User: The target is a Transglutaminase superfamily protein from Thermosporothrix hazakensis, possibly just one domain of it. The binder is a nanobody (VHH).
Target sequence: MTGYLSHEEALPAVTPLQRGKALLVTAQVLLRLHLLRLRRDAAKEWQYVHRCLDMPHNRMLLEHLSPEKLFRFLRHELLWCQLVTQCIMPHALCLERSLAFCVYLQTLGVPAQMVIGRNLFGKLDEYPFHAWVEVAGIVGNDIAEVQTGYAVVERIP
Starting nanobody: DVQLVESGGGLVQPGGSLRLSCAASGRNFSTAAMGWFRQAPGKEREFVVAISWSGRTHDAVSLEGRFTISRDNAKNTVYLQINSLRPEDTAVYYCASIHFVGPPDGNGFDFKEYWGQGTLVTVSS

Folding the sequences together gives this model.
Amino acid sequence: MTGYLSHEEALPAVTPLQRGKALLVTAQVLLRLHLLRLRRDAAKEWQYVHRCLDMPHNRMLLEHLSPEKLFRFLRHELLWCQLVTQCIMPHALCLERSLAFCVYLQTLGVPAQMVIGRNLFGKLDEYPFHAWVEVAGIVGNDIAEVQTGYAVVERIP
Amino acid sequence: DVQLVESGGGLVQPGGSLRLSCAASGRNFSTAAMGWFRQAPGKEREFVVAISWSGRTHDAVSLEGRFTISRDNAKNTVYLQINSLRPEDTAVYYCASIHFVGPPDGNGFDFKEYWGQGTLVTVSS
């Protein structure tokens, strides 16, 4: 059974130690974000978001992957990140989930960016902004149409 | 409480260049993203270019790099350099600032945006 999953779905190998570290770092970031929110200082919170995504990273070589394999890798890792996010911050919305996923991927060495967009076509909804994660032009945690439906107003890093 | 005033619009010939300025007053802009939008007569407002608080820029792909944004935090001013002007660039250009305001009551994150009154750019045929 195990051999069936290994080579033809050949995603970059993530060891249990690497995944454990990424989950731990992600949890630490979400907990720190929660504590910062208790102080109700949006500028400091926003600076923290930017600081989280300026951390040095070891690069995973993803250049040989087809877009389909990269997408499958991102979706597989998203499931792990969602588990820790649900445990630490069960009411997380798009910004918190995207920060968590971007931190998770960066800890694995994946060059991920968090993107914040403003709805180009939105009505007078109260929340015209959205956040998602991109790796090499692939949207990791949302539908691809976010790239054409939103004006990019922030990309971190 | 935030006021944005655009200037530098006017009549230009095709192929020319123009530099727009957006002076900001009020709140601290060091943690705001800034952007330019434009609206041609009879069309919807469209995104042109944005600059993050850290200085990274993002532009609309359809504009082919002809639009460059920069910011001077000491002067609380944002600039838009428009090169190789074409008649289809004729529009009112709006400056916008976008501030992270933290989570609203129990519903997650929010951003607040402020807009200038616009400056008209006309490219004669």
């Amino acid at each position: 059974m195990t051999g069936y999953l290994s080579h033809e779905e050949a995603l970059p190998a993530v060891t249990p130690l690497q995944r454990g570290k990424a989950l731990l770092v992600t949890a630490q970031v979400l907990l720190r974000l929660h504590l910062l929110r208790l102080r109700r200082d949006a500028a400091k919170e926003w600076q923290y978001v930017h600081r989280c995504l300026d951390m040095p990273h070891n690069r995973m070589l993803l250049e040989h992957l087809s877009p389909e394999k990269l997408f499958r890798f991102l979706r597989h890792e998203l499931l792990w990140c969602q588990l820790v996010t649900q445990c630490i911050m069960p009411h997380a919305l798009c910004l918190e989930r995207s920060l968590a996923f971007c931190v998770y991927l960066q800890t694995l060495g994946v060059p991920a960016q968090m993107v914040i967009g403003r709805n180009l076509f939105g009505k007078l909804d109260e929340y015209p902004f959205h956040a998602w994660v991109e790796v090499a032009g692939i949207v990791g945690n949302d539908i691809a149409e976010v790239q054409t439906g939103y004006a990019v107003v922030e990309r971190i890093p | 409480d935030v006021q944005l005033v655009e200037s530098g619009g006017g009549l230009v010939q095709p192929g020319g260049s123009l530099r727009l300025s957006c002076a900001a007053s009020g709140r601290n802009f060091s943690t705001a993203a800034m952007g330019w939008f434009r609206q041609a007569p009879g069309k919807e407002r469209e995104f042109v270019v944005a600059i993050s608080w850290s200085g990274r820029t993002h532009d609309a792909v359809s504009l082919e790099g002809r639009f460059t944004i920069s910011r001077d935090n000491a002067k609380n001013t944002v600039y838009l350099q428009i090169n190789s002007l074409r008649p289809e660039d004729t529009a009112v250009y709006y400056c916008a600032s976008i501030h992270f305001v933290g989570p609203p009551d129990g519903n997650g994150f929010d951003f607040k945006e402020y807009w200038g009154q616009g400056t008209l750019v006309t490219v004669s045929s």
What does the binding site look like?

Advisor: It has two parts. One is a largely helical face, with R37, A42, E45, W46, H50, L95 and E96, bordered by loop residues R40 and D41. The other is made of strands: I116, R118 and F129, plus the run from A151 to R155. So greasy patches sit among charged residues. The nanobody's CDR3 covers much of the helical face and reaches F129 and Y127, while CDR2 lies along V152, V153 and R155 and touches H50. Everything here, structures and outcomes alike, is computed; nothing has been measured. Residues are numbered sequentially along each chain, not by an antibody scheme.

User: Start with F100I/E113M on the starting design. What do the old residues do?

Advisor: Both are in CDR3. F100 packs against the target's A42, E45, W46 and L95. E113 forms a salt bridge with R118 and also rests on F129. The double change is far inferior by the score, so the starting design stays the current lead. The model finds no trustworthy placement for the new pair, so there are no new contacts to read. A likely factor is that methionine carries no charge to pair with R118, but the two changes aren't separated.

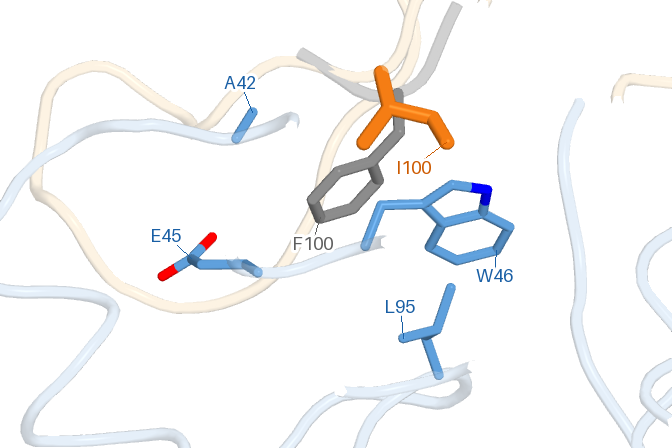
F100I in close-up, with the old side chain in gray, the new one in orange and the target's A42, E45, W46 and L95 in blue. Here and below, any dashes link polar atoms that lie close in one sampled model; the discussion ignores those that don't recur across predictions.

User: Still on the starting design, what about G102Y/F109Y, also in CDR3?

Advisor: G102 comes close only to the target's A42, while F109 packs on E45, L95 and E96. With both tyrosines in place, predicted binding is stronger, and this becomes the current lead. Y102 now packs on R37, R40, D41, A42 and E45, and its side chain hydrogen-bonds to E45 and to the backbone of D41. Y109 packs on L93, L95 and E96 and hydrogen-bonds to the backbone of C94 and L95. Tyrosine probably suits this mixed surface because it offers both an aromatic ring and a polar hydroxyl. How much each change contributes is unknown.

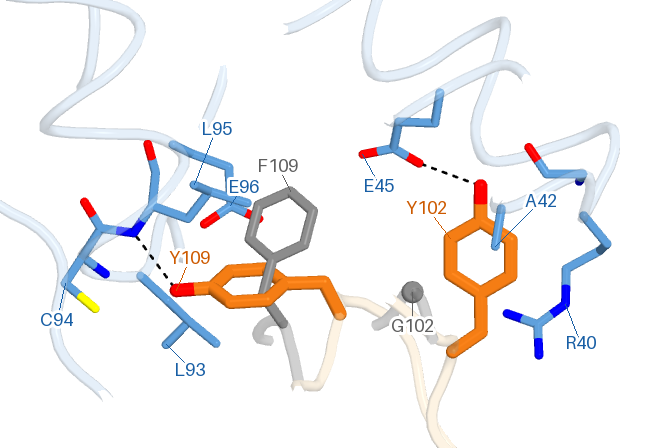
G102Y and F109Y beside the target's R40, D41, A42, E45, L93, C94, L95 and E96.

User: Next, H58K/G106E on that lead. H58 is in CDR2 and G106 in CDR3, right?

Advisor: Yes. H58 packs on the target's V152, E154 and R155, and its side chain hydrogen-bonds to the backbone of R155. G106 sits near R40 with little contact. The pair is predicted to be strongly deleterious, and the lead is unchanged. Again no reliable pose emerges. Lysine brings positive charge close to R155, which may hurt, but E154 is also nearby, and a glutamate near R40 looks reasonable on charge alone. The contacts don't settle the matter.

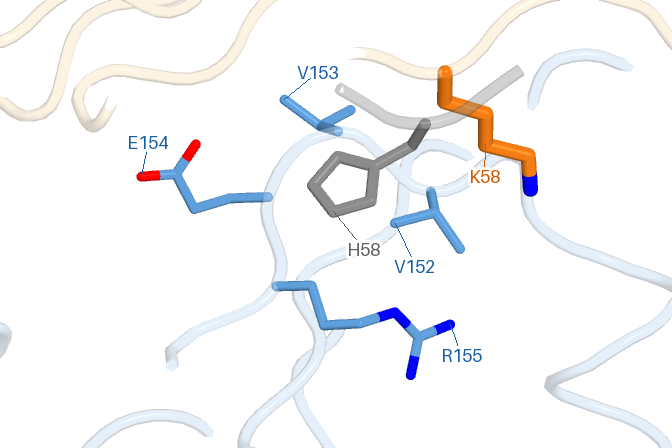
H58K beside the target's V152, V153, E154 and R155.

User: Now F100N by itself. Does position 100 tolerate a polar side chain?

Advisor: In the lead, F100 still packs on the target's A42, E45, W46 and L95. On its own, F100N is expected to reduce affinity greatly, so F100 stays. The model can't place N100 with confidence. The likely reason is that asparagine is small and polar, a poor substitute for a ring packed against W46 and L95. Since nothing else changes, this loss belongs to position 100.

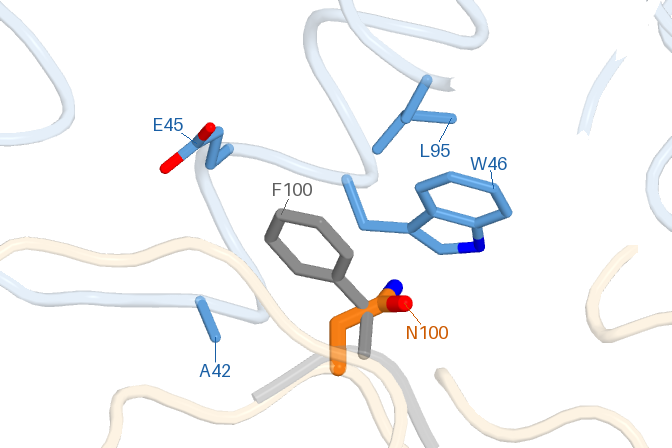
F100N beside the target's A42, E45, W46 and L95.

User: And H58N/E113D, which makes both side chains smaller?

Advisor: H58 has the contacts described earlier, with V152, E154 and R155, and E113 pairs with R118 while packing on F129. The combination is superior by the score and becomes the current lead. D113 keeps both the salt bridge to R118 and the packing on F129, so the negative charge is preserved. N58 keeps only its packing on V152. Elsewhere, W115 gains contact with R118, while T31 loses A43. The contacts don't clearly explain the gain, and neither change can claim it alone.

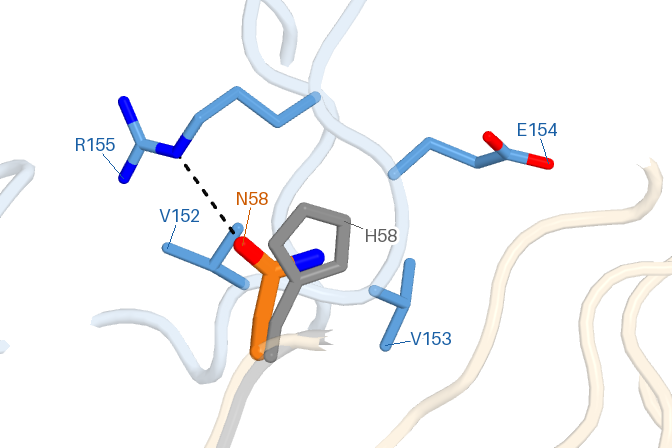
H58N beside the target's V152, V153, E154 and R155.

User: What happens with F100I/F111H on the new lead?

Advisor: F100 has its usual neighbors: A42, E45, W46 and L95. F111, also in CDR3, packs on the target's W46, L95, I116 and F129, and its backbone hydrogen-bonds to Y127. Predicted binding is far weaker with this pair, and the lead holds. Neither new side chain gets a dependable position. Histidine is more polar than phenylalanine, which probably fits this greasy, aromatic pocket less well, though the result can't be divided between the two changes.

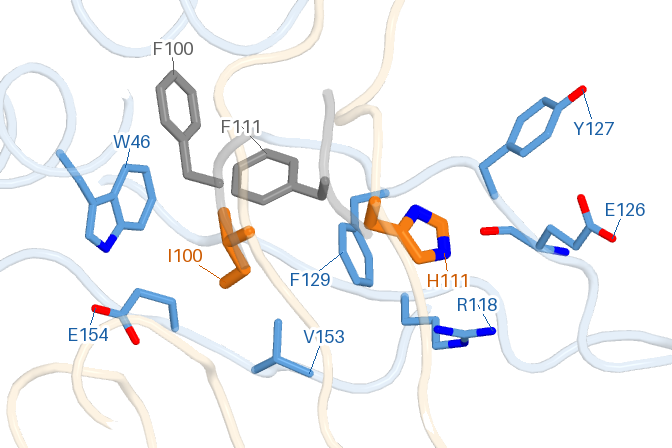
F100I and F111H, with the target's W46, R118, E126, Y127, F129, V153 and E154.

User: Suppose positions 58 and 102 go back to their starting residues, N58H/Y102G. What is at stake?

Advisor: N58 packs on V152. Y102 packs on R37, R40, D41, A42 and E45, with side-chain hydrogen bonds to E45 and the backbone of D41. The reversal is far inferior by the score, so N58 and Y102 remain. H58 does regain a hydrogen bond to the backbone of R155 and packs on that residue, but G102 is merely near A42. The backbone hydrogen bond from P103 to R40 also goes, as does Y109's packing on E96. Glycine has no side chain to replace what Y102 does, a plausible cause of much of the loss, although the two changes come together.

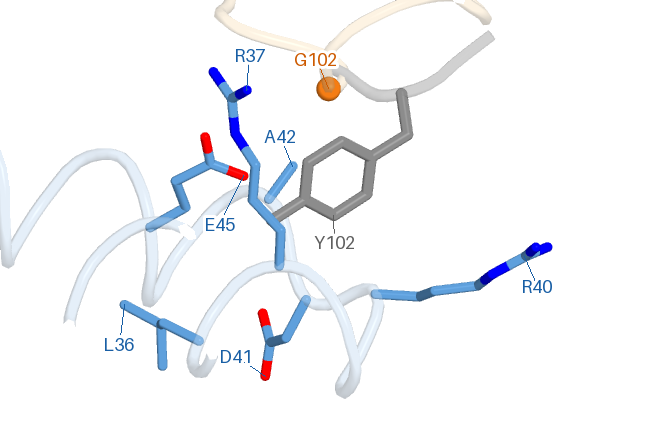
Y102G beside the target's L36, R37, R40, D41, A42 and E45.

User: I98L/F111L looks conservative, hydrophobic for hydrophobic. How does it do?

Advisor: I98, in CDR3, packs on the target's F129 and V153; F111 sits among W46, L95, I116 and F129. The pair is predicted to be severely deleterious, and the lead doesn't move. No confident arrangement is found for either leucine. Leucine is greasy but not aromatic, so it may be a poor stand-in for F111 beside W46 and F129. Whether I98L does harm can't be told from this round.

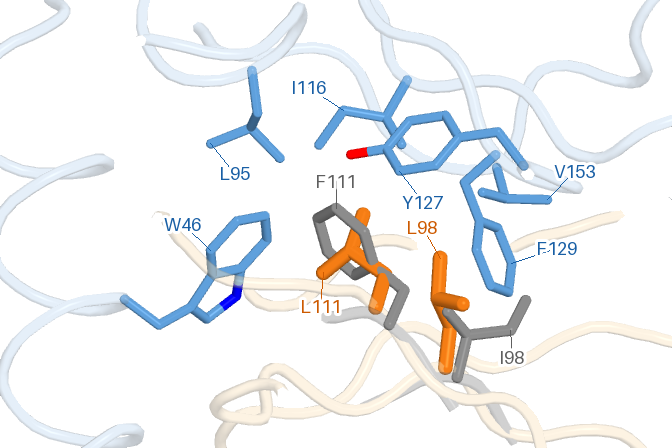
I98L and F111L, with the target's W46, L95, I116, Y127, F129 and V153.

User: Then S52I/D110N, one change in CDR2 and one in CDR3?

Advisor: S52 lies close to the target's E154 without much contact, and D110 hydrogen-bonds to Y127. Together the changes are expected to reduce affinity by a wide margin, so both old residues stay. I52 does pack on E154, but N110 loses the hydrogen bond and is only near Y127. T31 gains Q47, while A33 loses E154, A50 loses V153 and F111 loses L95. A greasy isoleucine against a charged glutamate is probably a poor match, but D110N may matter too.

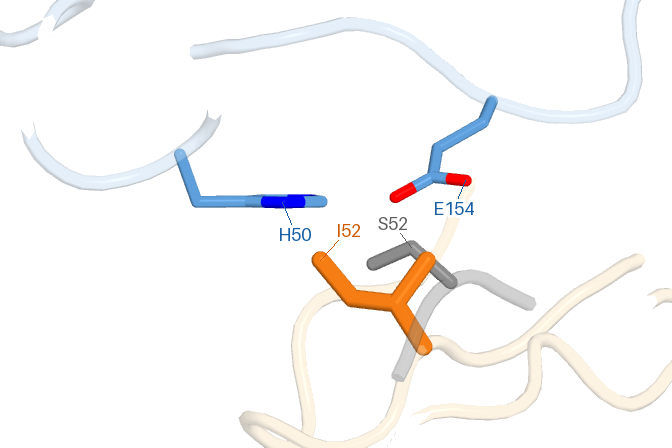
S52I beside the target's H50 and E154.

User: R56T in CDR2 swaps a long, charged side chain for a short one. Does that matter?

Advisor: R56 packs on P157, the last residue of the target chain shown, and its side chain hydrogen-bonds to the backbone there. The change is predicted to be neutral: the score is about the same, and R56 is retained. T56 makes neither contact and only comes near R155. The contacts at this end of the target seem to carry little weight in the prediction.

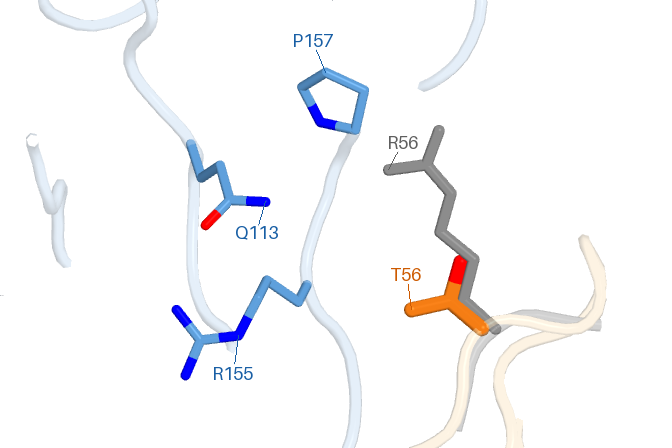
R56T beside the target's Q113, R155 and P157.

User: What about A33I/S52Y, which puts larger residues in CDR1 and CDR2?

Advisor: A33 packs on the target's E154, and S52 is close to the same residue. With both enlarged, predicted binding is much weaker, and the lead is kept. Y52 gains a hydrogen bond to the backbone of V153 and packs on E154, but I33 has only slight contact with V153 and E154. Meanwhile A50 loses V153, N58 loses V152 and D110 loses its hydrogen bond to Y127. The added bulk may push neighboring contacts out of place; which residue does more harm is unclear.

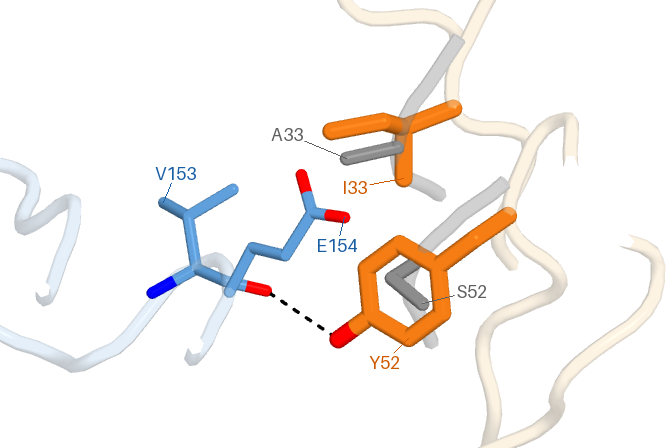
A33I and S52Y beside the target's V153 and E154.

User: Now Y102D alone. Could a negative charge work near R37 and R40?

Advisor: Y102 touches both arginines, along with D41, A42 and E45, and hydrogen-bonds to E45 and the backbone of D41. Y102D is inferior by the score, a plain loss, so the tyrosine stays. D102 still packs on R40 and A42 and hydrogen-bonds to the backbone of A42. However, it also sits close to E45, and two negative charges there probably repel each other.

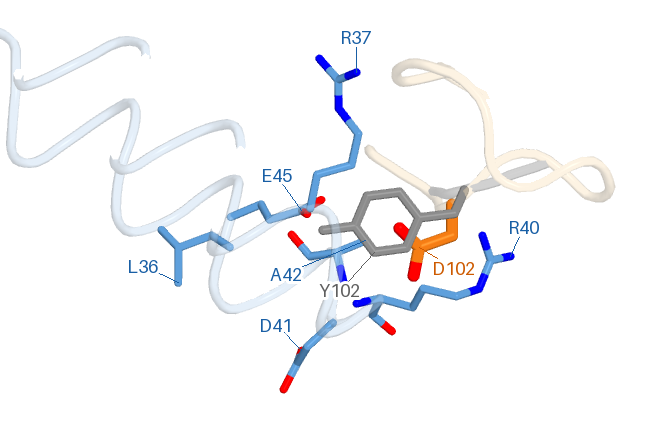
Y102D beside the target's L36, R37, R40, D41, A42 and E45.

User: And W53H/Y109L, in CDR2 and CDR3?

Advisor: W53 packs on the target's Q47 and H50 and hydrogen-bonds to H50. Y109 packs on R37, L93, L95 and E96, and its side chain hydrogen-bonds to the backbone of L95. The pair is predicted to be deleterious, though not among the most severe losses, and the lead stands. H53 still packs on H50 and gains a hydrogen bond to E154. L109 packs on R37, E45, L95 and E96, with a hydrogen bond from its own backbone to E96. F47 gains L120, but P103, D110 and F111 lose hydrogen bonds to R40, Y127 and Y127 respectively. Leucine has no hydroxyl to keep Y109's side-chain bond, which may contribute.

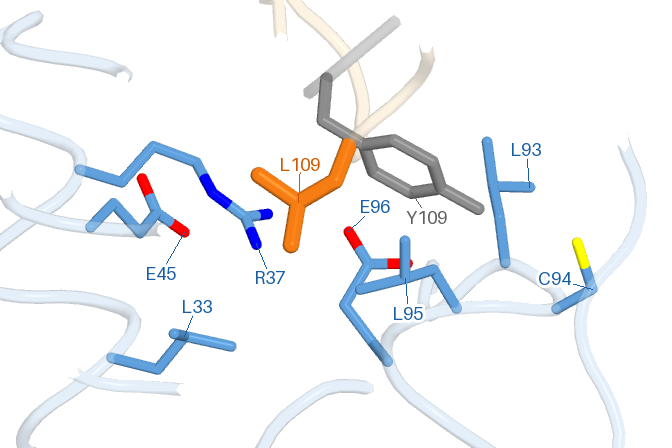
Y109L beside the target's L33, R37, E45, L93, C94, L95 and E96.

User: How about A33T, a small polar residue in CDR1?

Advisor: A33 only packs on the target's E154. A33T is expected to enhance affinity and gives a new current lead. T33 hydrogen-bonds to E154, a sensible partner for a hydroxyl, and that is the likeliest source of the gain. Nearby, F47 now packs on V152 and V153 and S52 on E154, while N58 no longer packs on V152 and W115 leaves R118. With only one change made, the improvement belongs to it.

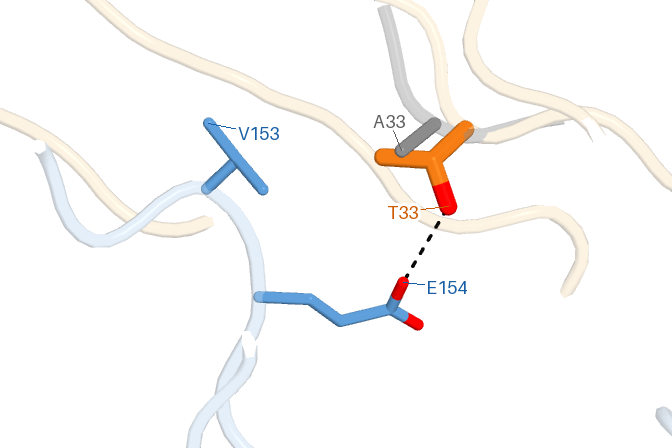
A33T beside the target's V153 and E154.

User: On that lead, N58W/F111L?

Advisor: N58 now hydrogen-bonds through its side chain to the backbone of V152, and F111 holds its place among W46, L95, I116 and F129. The pair is far inferior by the score, so neither change is adopted. W58 keeps the hydrogen bond and adds packing on V152, V153 and E154. L111 keeps its backbone bond to Y127 but packs only on F129. F47 loses V152, A50 loses V153 and S52 loses E154. The smaller, non-aromatic leucine probably fills the pocket less well, but tryptophan's share remains open.

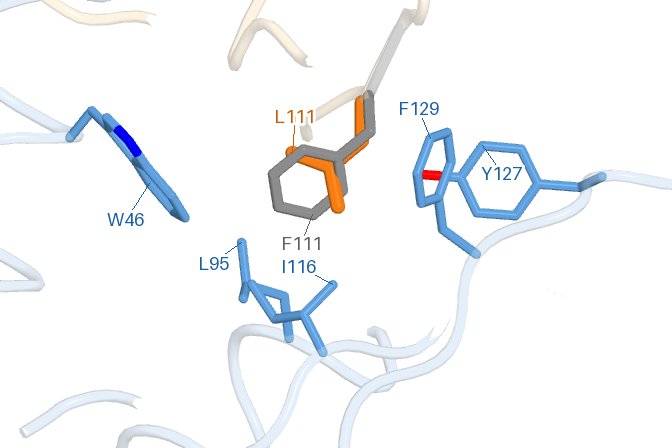
F111L beside the target's W46, L95, I116, Y127 and F129.

User: Does A50F/G108P make better use of the strand?

Advisor: A50, in CDR2, packs on the target's V153, and G108, in CDR3, is merely near R37. The pair is predicted to be highly deleterious, and A50 and G108 remain. F50 touches more of the target, packing on R118, A151 and V153, and P108 packs on R37. W115 also regains R118. Yet F47 loses V153, S52 loses E154 and N58 loses its hydrogen bond to V152. The large ring may crowd its neighbors, though proline's effect isn't separated.

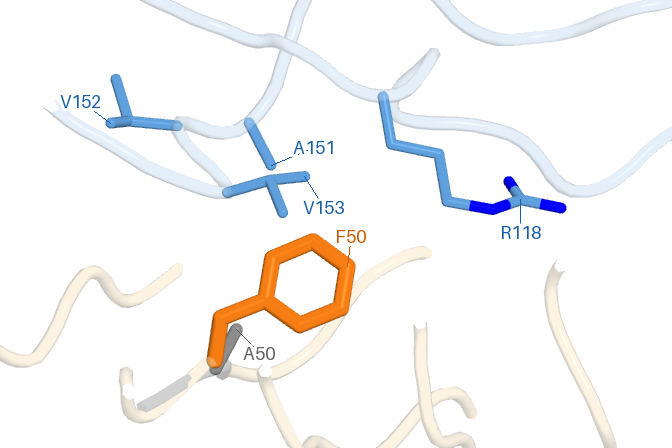
A50F beside the target's R118, A151, V152 and V153, with the old binder laid onto the new pose.

User: And F100R, with E45 close by as a possible partner?

Advisor: F100 packs on A42, E45, W46 and L95. Even as a single change, F100R makes predicted binding far weaker, and the lead is unchanged. R100 does form the salt bridge with E45 and packs on A42, W46 and L95. But it also lies close to R37, where like charges probably repel. Y109 loses its packing on L93 and its hydrogen bond to the backbone of L95, and D110 loses its bond to Y127.

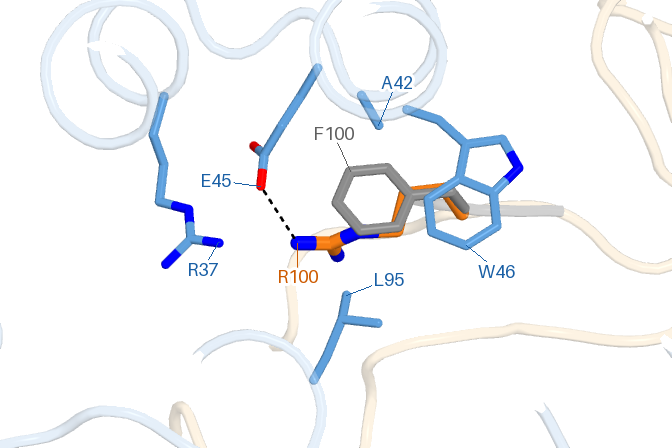
F100R beside the target's R37, A42, E45, W46 and L95.

User: So which design is best overall, and what does this target want from a binder?

Advisor: The best is the A33T lead, which also carries H58N, G102Y, F109Y and E113D. It is far superior to the starting design by the score.
Final nanobody: DVQLVESGGGLVQPGGSLRLSCAASGRNFSTATMGWFRQAPGKEREFVVAISWSGRTNDAVSLEGRFTISRDNAKNTVYLQINSLRPEDTAVYYCASIHFVYPPDGNGYDFKDYWGQGTLVTVSS

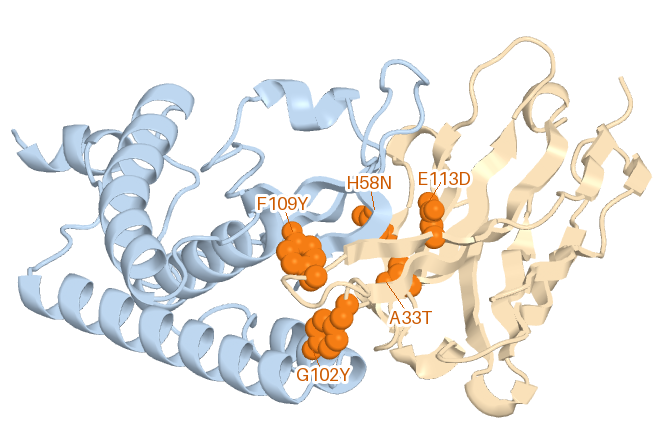
The whole final complex, with the target in pale blue, the binder in pale orange and the side chains that differ from the start as orange spheres.

The predictions favor an aromatic core in CDR3. F100 is the clearest case: asparagine and arginine each fail there alone, and isoleucine fails in both pairs that include it. F111 likely needs its ring too, since histidine and leucine appear only in losing pairs. Around that core, tyrosine suits position 102, where glycine does badly in a pair and aspartate does worse alone, near E45. Tyrosine at 109 also looks favorable, but it is only ever tested alongside other changes.

Charge should match the target. A negative residue at 113 keeps the salt bridge to R118, and aspartate sits there in the best design. D110 is worth keeping for Y127, though its one replacement comes with another change.

Facing E154, a small polar residue works best at 33, where threonine helps by itself. Bulkier residues at 33, 50 and 52 appear only in losing pairs, so they are best avoided. Asparagine at 58 belongs to a winning pair, while histidine, lysine and tryptophan fall in losing ones, so it is a reasonable but unproven choice. Position 56 looks tolerant, at least of threonine.

More contact isn't enough by itself: F50 and R100 both gain interactions, yet their designs score far worse as neighboring contacts disappear.